The target was the protein component of bacterial ribonuclease P, the enzyme that trims the 5′ leader from precursor tRNAs. Its binding site spanned several strands and the loops and helices bordering them.

Target sequence: MLPRGNRLTSKRDFERVKQKGTLFNKGSIGLSVYNRGDQKPTRVGIIVSLKVSKKAVDRNKIKRMIRESIRRKLDSFKKGYDIVFLTKTSIIDKDSKSVDGNIANLLERGGLVEK

The binder was a 126-residue nanobody with this starting sequence: QVQLVESGGGLVQPGGSLRLSCAASGSNFDDIAMGWYRQAPGKQRELVAHINVFGYPAYADSVKGRFTISRDNAKNTVYLQMNSLKPEDTAVYYCNEVRLRTLFNISGVRPGVGSWGQGTQVTVSS

Residues were numbered sequentially along each chain, without an antibody scheme. The target's strands contributed Leu23, Asn25, Ile47, Leu86 and Thr87, its helices Lys18, Gln19, Lys51, Thr89 and Ser90, and its loops Ser49 and Lys88. At the start, the binder engaged the target through Asp31 in CDR1, Val53, Phe54 and Tyr56 in CDR2, and Arg101, Leu103 and Phe104 in CDR3. All structures and outcomes were computed rather than measured, and may not reflect real binding.

In the first step, engineering p.Tyr56Trp into the binder made it a tighter predicted partner. The CDR2 tyrosine had rested against target Leu86, whereas tryptophan also reached Lys18 and Ile47. The larger ring presumably covered more nonpolar surface, outweighing the loss of contact between binder Phe54 and target Leu23. The edit was carried forward.

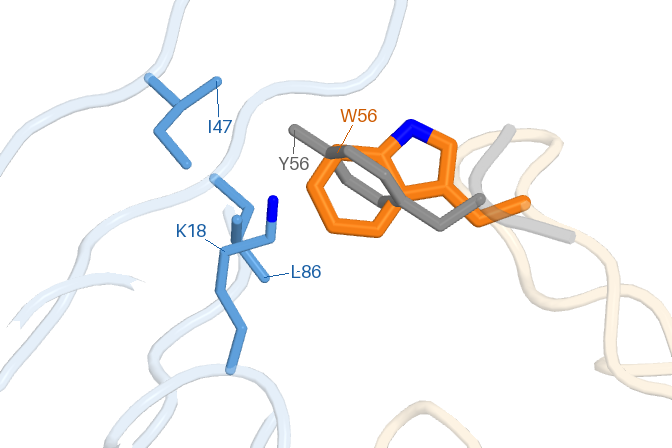
The p.Tyr56Trp edit, with the old side chain gray, the new one orange, and target Lys18, Ile47 and Leu86 blue. Only one of the repeated predictions is pictured each time, with dashes for its possible hydrogen bonds; the description keeps to bonds found in a majority of the models.

The predicted outcome of p.Val53Tyr was a gain in binding, and it too was kept. Both side chains at this CDR2 position lay against target Lys88, but the pose shifted. Binder Asp31 exchanged its salt bridge with Lys88 for packing against it and a hydrogen bond to the target's Thr89 backbone, while binder Asp30 also met Thr89. The benefit may have come from this reseating of CDR1.

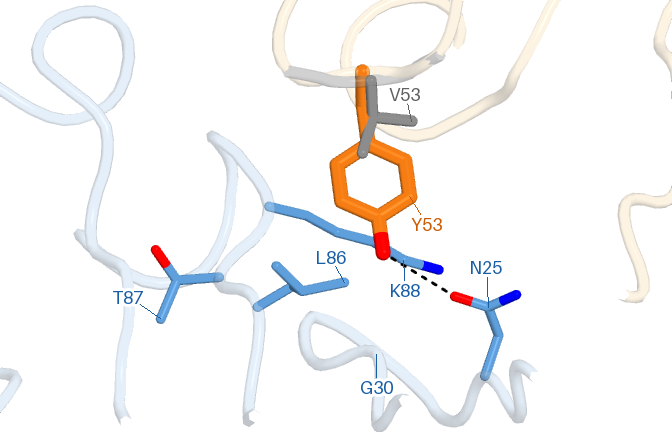
The p.Val53Tyr edit near target Asn25, Thr87 and Lys88, with the old binder laid onto the new pose.

Taken as a pair, p.Phe54Trp + p.Phe104Leu was expected to bind far less tightly than the best design so far. In CDR2, Trp54 kept target Ser49 and Leu86 but lost Ile47. In CDR3, Leu104 still met target Lys18 and Gln19, adding a main-chain hydrogen bond with Lys18. Binder Asp31 meanwhile lost its bond to the target's Ser90 backbone. Neither edit could be blamed individually, and both were dropped.

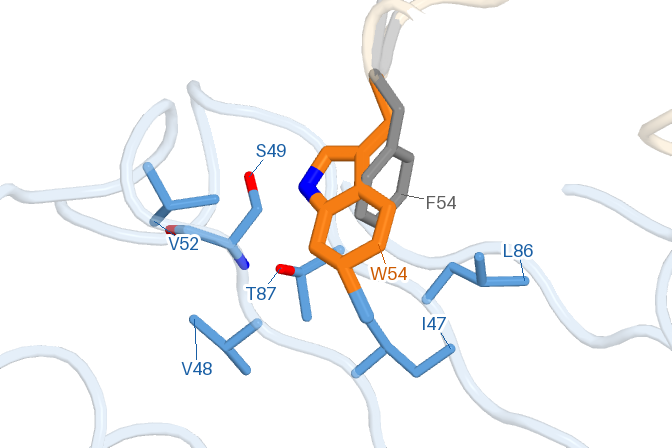
The p.Phe54Trp edit beside target Ile47, Ser49, Leu86 and Thr87.

With p.Asn105Ser, the binder was predicted to be about on par with the best design so far. Neither side chain at this CDR3 position made lasting contact with the target, which probably explained the indifference. Asparagine remained.

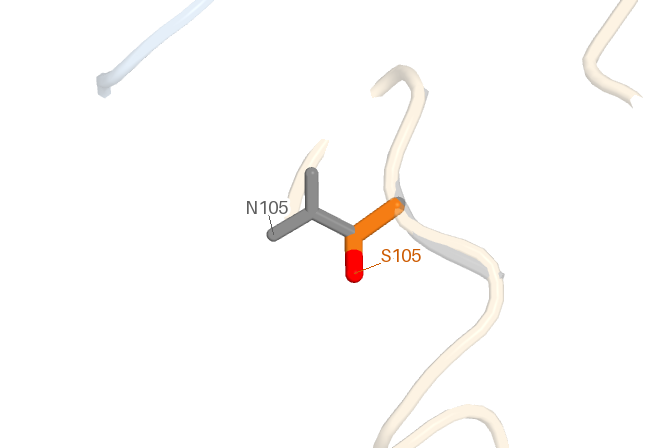
The p.Asn105Ser edit, with no target residue near enough to draw.

Against the best design so far, p.Phe104Tyr gave weaker computed binding. Tyrosine lay against target Lys18 and Gln19 as phenylalanine had, so its hydroxyl brought no new interaction. In CDR1, Asp30 lost target Thr89, and Asp31 lost its hydrogen bonds to the target backbone at Thr89 and Ser90. The local contacts did not explain these distant losses. Phenylalanine was retained.

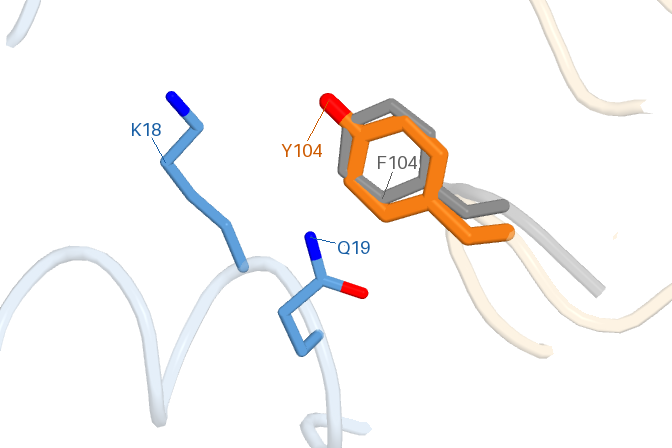
The p.Phe104Tyr edit beside target Lys18 and Gln19.

Once p.Gly55Asp was introduced, the target was predicted to find the binder a tighter partner. Glycine in CDR2 had only grazed target Lys51, whereas aspartate packed against it and formed a salt bridge. Binder Tyr53 also gained contact with target Thr87. Pairing a carboxylate with the nearby lysine plausibly accounted for the gain, and the edit was adopted.

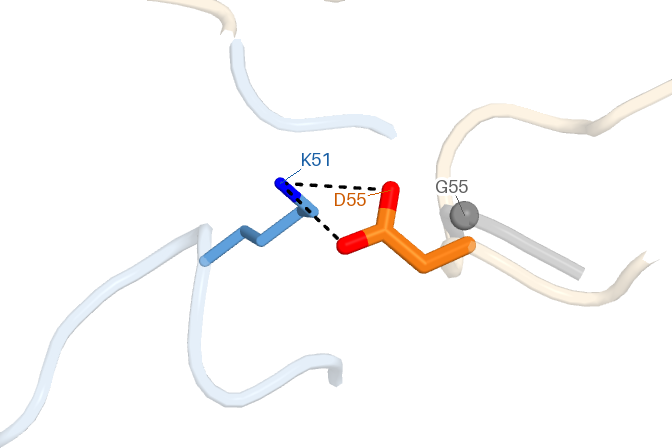
The p.Gly55Asp edit beside target Lys51.

The modelled outcome of p.Asp31Tyr was a large loss of binding. Aspartate in CDR1 had lain against target Lys88 and Ser90, hydrogen bonding to Ser90 and to the backbone of both Thr89 and Ser90. Tyrosine touched target Gly27 and Lys88 but made none of these bonds, suggesting that a bulky ring could not replace a compact acceptor here. The edit was discarded.

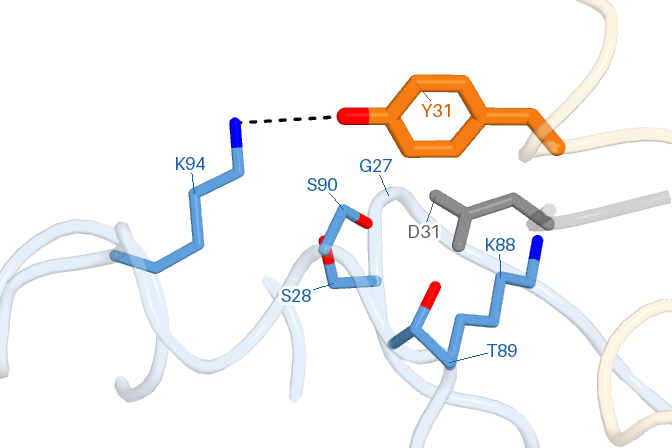
The p.Asp31Tyr edit near target Gly27, Lys88, Thr89 and Ser90.

Taken alone, p.Leu103Thr was expected to bind far less tightly than the best design so far, and was not kept. Leucine in CDR3 had nestled among target Lys18, Leu23 and Leu86, while threonine merely brushed Gly21. The pose shifted, and CDR1 lost its contacts with target Thr89. The shorter, more polar side chain apparently could not fill this hydrophobic patch.

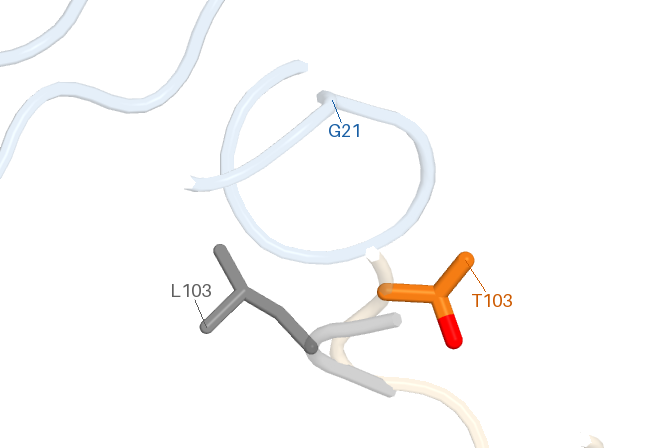
The p.Leu103Thr edit near target Gly21, with the old binder laid onto the new pose.

Carrying p.Tyr53Glu, the nanobody was predicted to be a far poorer binder. Glutamate kept contact with target Lys88 and hydrogen bonded to Asn25, but gave up Thr87. The pose moved, with binder Asp31 returning to its Lys88 salt bridge and CDR1 releasing target Thr89. A new polar bond seemed a poor substitute for the seating afforded by a ring, and tyrosine stayed.

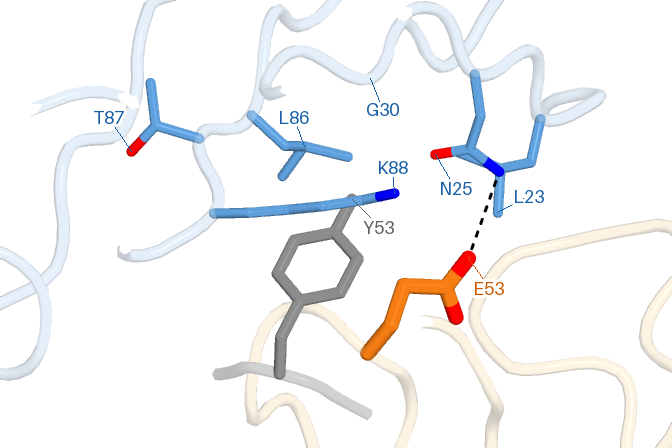
The p.Tyr53Glu edit near target Asn25, Thr87 and Lys88.

Compared with the best design so far, p.Leu100Ile was weaker in predicted binding. Leucine in CDR3 had only skimmed target Leu23 and Asn25. Isoleucine settled against Leu23, but binder Leu103 lost that same residue and binder Tyr53 lost target Thr87. Branching nearer the backbone may have disturbed more useful packing by a neighbour. The edit was set aside.

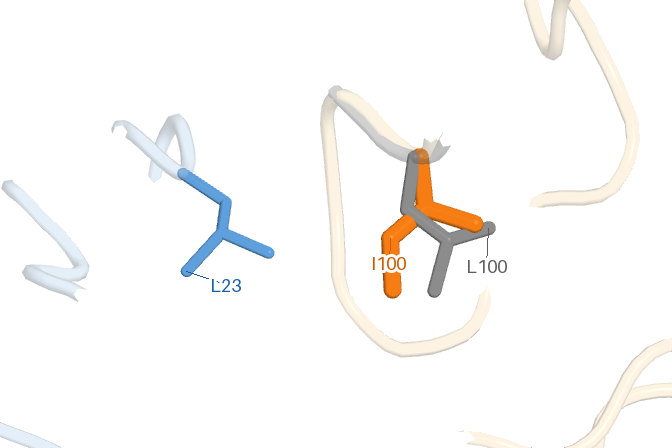
The p.Leu100Ile edit beside target Leu23.

Engineering p.Tyr53Trp + p.Val113Pro into the binder made it a tighter predicted partner, and both edits were carried forward. Tryptophan remained against target Lys88 without tyrosine's contact with Thr87, while position 113 in CDR3 had no stable target contact before or after. A broader ring against the lysine or a loop stiffened by proline could have helped, but the contacts did not explain the gain, and neither edit could be credited alone.

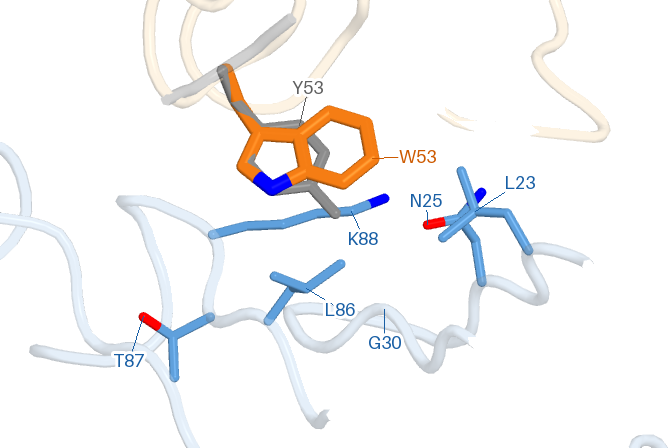
The p.Tyr53Trp edit near target Asn25, Thr87 and Lys88.

The computed outcome of p.Trp53Gln was a large loss of binding. Glutamine still touched target Lys88, but binder Asp31 reverted to a salt bridge with that lysine, and both Asp30 and Asp31 let go of target Thr89. As with glutamate, removing the ring appeared to unseat CDR1. The edit was rejected.

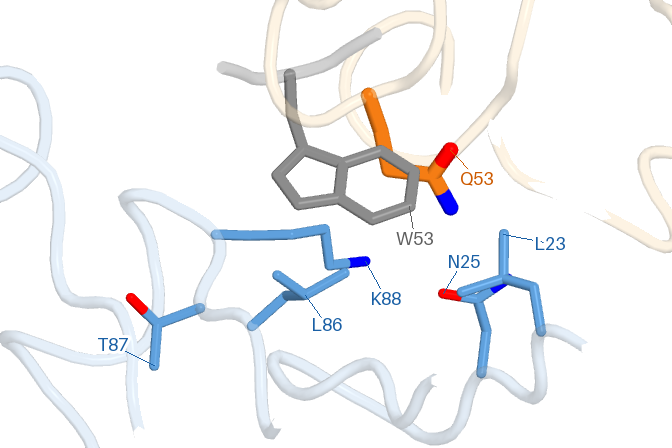
The p.Trp53Gln edit near target Leu23, Asn25 and Lys88.

On its own, p.Trp53Val, which restored the starting residue, was expected to bind far less tightly than the best design so far. Valine also touched target Lys88, yet CDR1 underwent the same rearrangement. Since a nonpolar replacement had now suffered like the polar ones, aromatic bulk seemed more important than hydrophobicity alone. Tryptophan was kept, although this step did not establish whether it surpassed tyrosine.

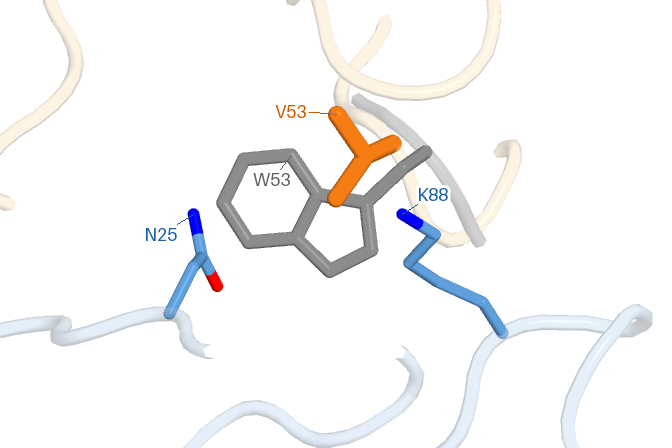
The p.Trp53Val edit near target Asn25 and Lys88, with the old binder laid onto the new pose.

With p.Leu103Asn, the nanobody was modelled as a far poorer binder. Asparagine hydrogen bonded to target Ser32 and the Lys18 backbone, but surrendered leucine's packing against Lys18, Leu23 and Leu86. Neighbouring binder Phe104 also lost target Lys18 and Gln19. Together with the threonine variant, this implied that the patch needed nonpolar bulk even when hydrogen bonds were available. Leucine was retained.

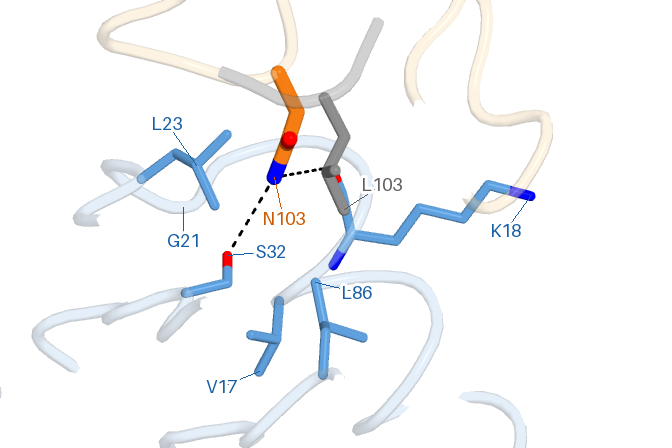
The p.Leu103Asn edit among target Lys18, Leu23, Ser32 and Leu86.

Relative to the best design so far, p.Asp31Pro was much weaker in predicted binding. Proline scarcely reached target Lys88 and lost the hydrogen bonds to Thr89 and Ser90. Binder Asp30 switched from Thr89 to Lys88, forming a salt bridge, while CDR2 lost some packing against target Leu86 and Thr87. As with tyrosine, the missing carboxylate was a likely cause, and aspartate stayed.

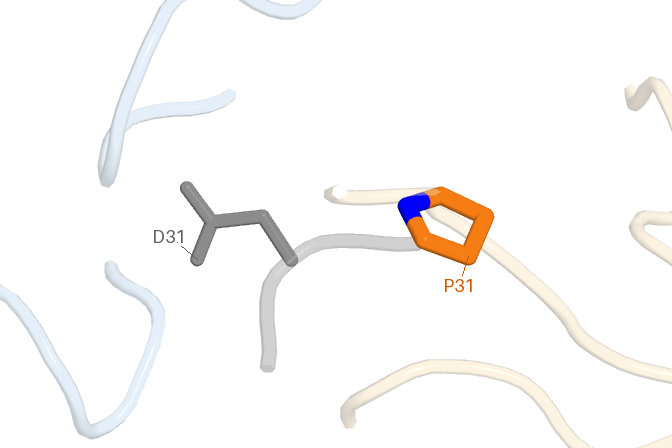
The p.Asp31Pro edit, with the old binder laid onto the new pose and no target residue near enough to draw.

When p.Asp30Asn was built in, the binder was predicted to be an essentially unchanged partner. Asparagine in CDR1 rested against target Thr89 just as aspartate had, suggesting that this contact did not depend on charge. The edit was not carried forward.

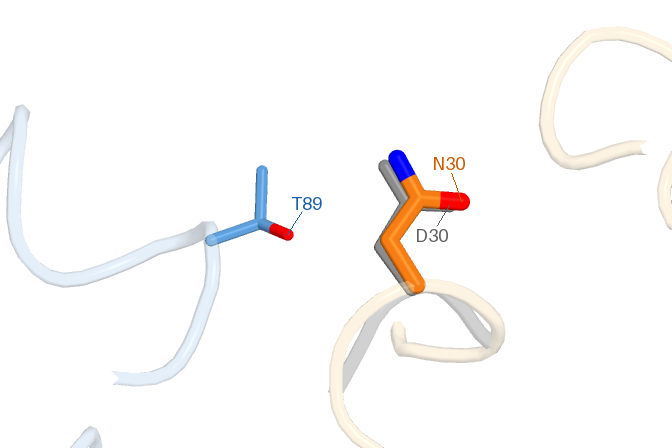
The p.Asp30Asn edit beside target Thr89.

The predicted outcome of p.Arg101Phe was a large loss of binding. The main-chain hydrogen bond between this CDR3 position and target Leu23 survived. Elsewhere, binder Trp56 gained target Ile47, while binder Asp30 and Asp55 lost their packing against target Thr89 and Lys51, respectively. These modest changes did not readily explain so large a loss. Arginine was retained.

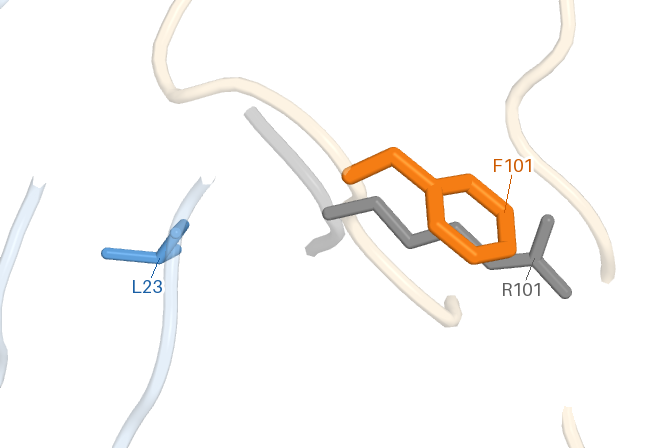
The p.Arg101Phe edit beside target Leu23.

The best design overall carried p.Val53Trp + p.Gly55Asp + p.Tyr56Trp + p.Val113Pro. It was predicted to bind far better than the starting nanobody, and its interface was modelled with confidence.

Final sequence: QVQLVESGGGLVQPGGSLRLSCAASGSNFDDIAMGWYRQAPGKQRELVAHINWFDWPAYADSVKGRFTISRDNAKNTVYLQMNSLKPEDTAVYYCNEVRLRTLFNISGVRPGPGSWGQGTQVTVSS

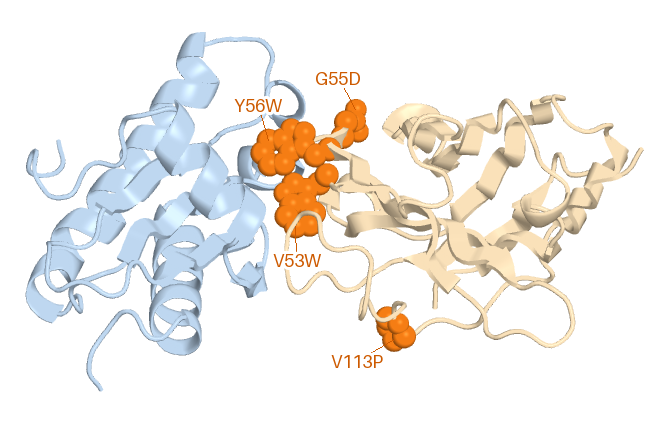
The whole final complex, with the target pale blue, the binder pale orange, and side chains differing from the start as orange spheres.

Overall, the predictions favored a binder that covered the target's hydrophobic strands and engaged the lysines around them. In CDR2, this meant a large aromatic at position 53 against target Lys88, aspartate at 55 paired with target Lys51, and tryptophan at 56 over target Lys18 and Leu86. Binder Phe54 covered target Ile47, Ser49, Leu86 and Thr87, although, like Pro113, it was never tested alone. In CDR3, the favored residues were leucine at 103 among target Lys18, Leu23 and Leu86, phenylalanine at 104 against target Lys18 and Gln19, and arginine at 101, whose backbone bonded to target Leu23. In CDR1, Asp31 supplied a compact hydrogen bond acceptor for target Thr89 and Ser90.

Binder positions 30 and 105 tolerated the conservative edits tried. The predictions disfavored smaller, nonaromatic residues at 53, polar residues at 103, tyrosine or proline at 31, isoleucine at 100, phenylalanine at 101 and tyrosine at 104. A new hydrogen bond or salt bridge was no assurance of better predicted binding when it came at the cost of the central packing or of CDR1's hold on target Thr89.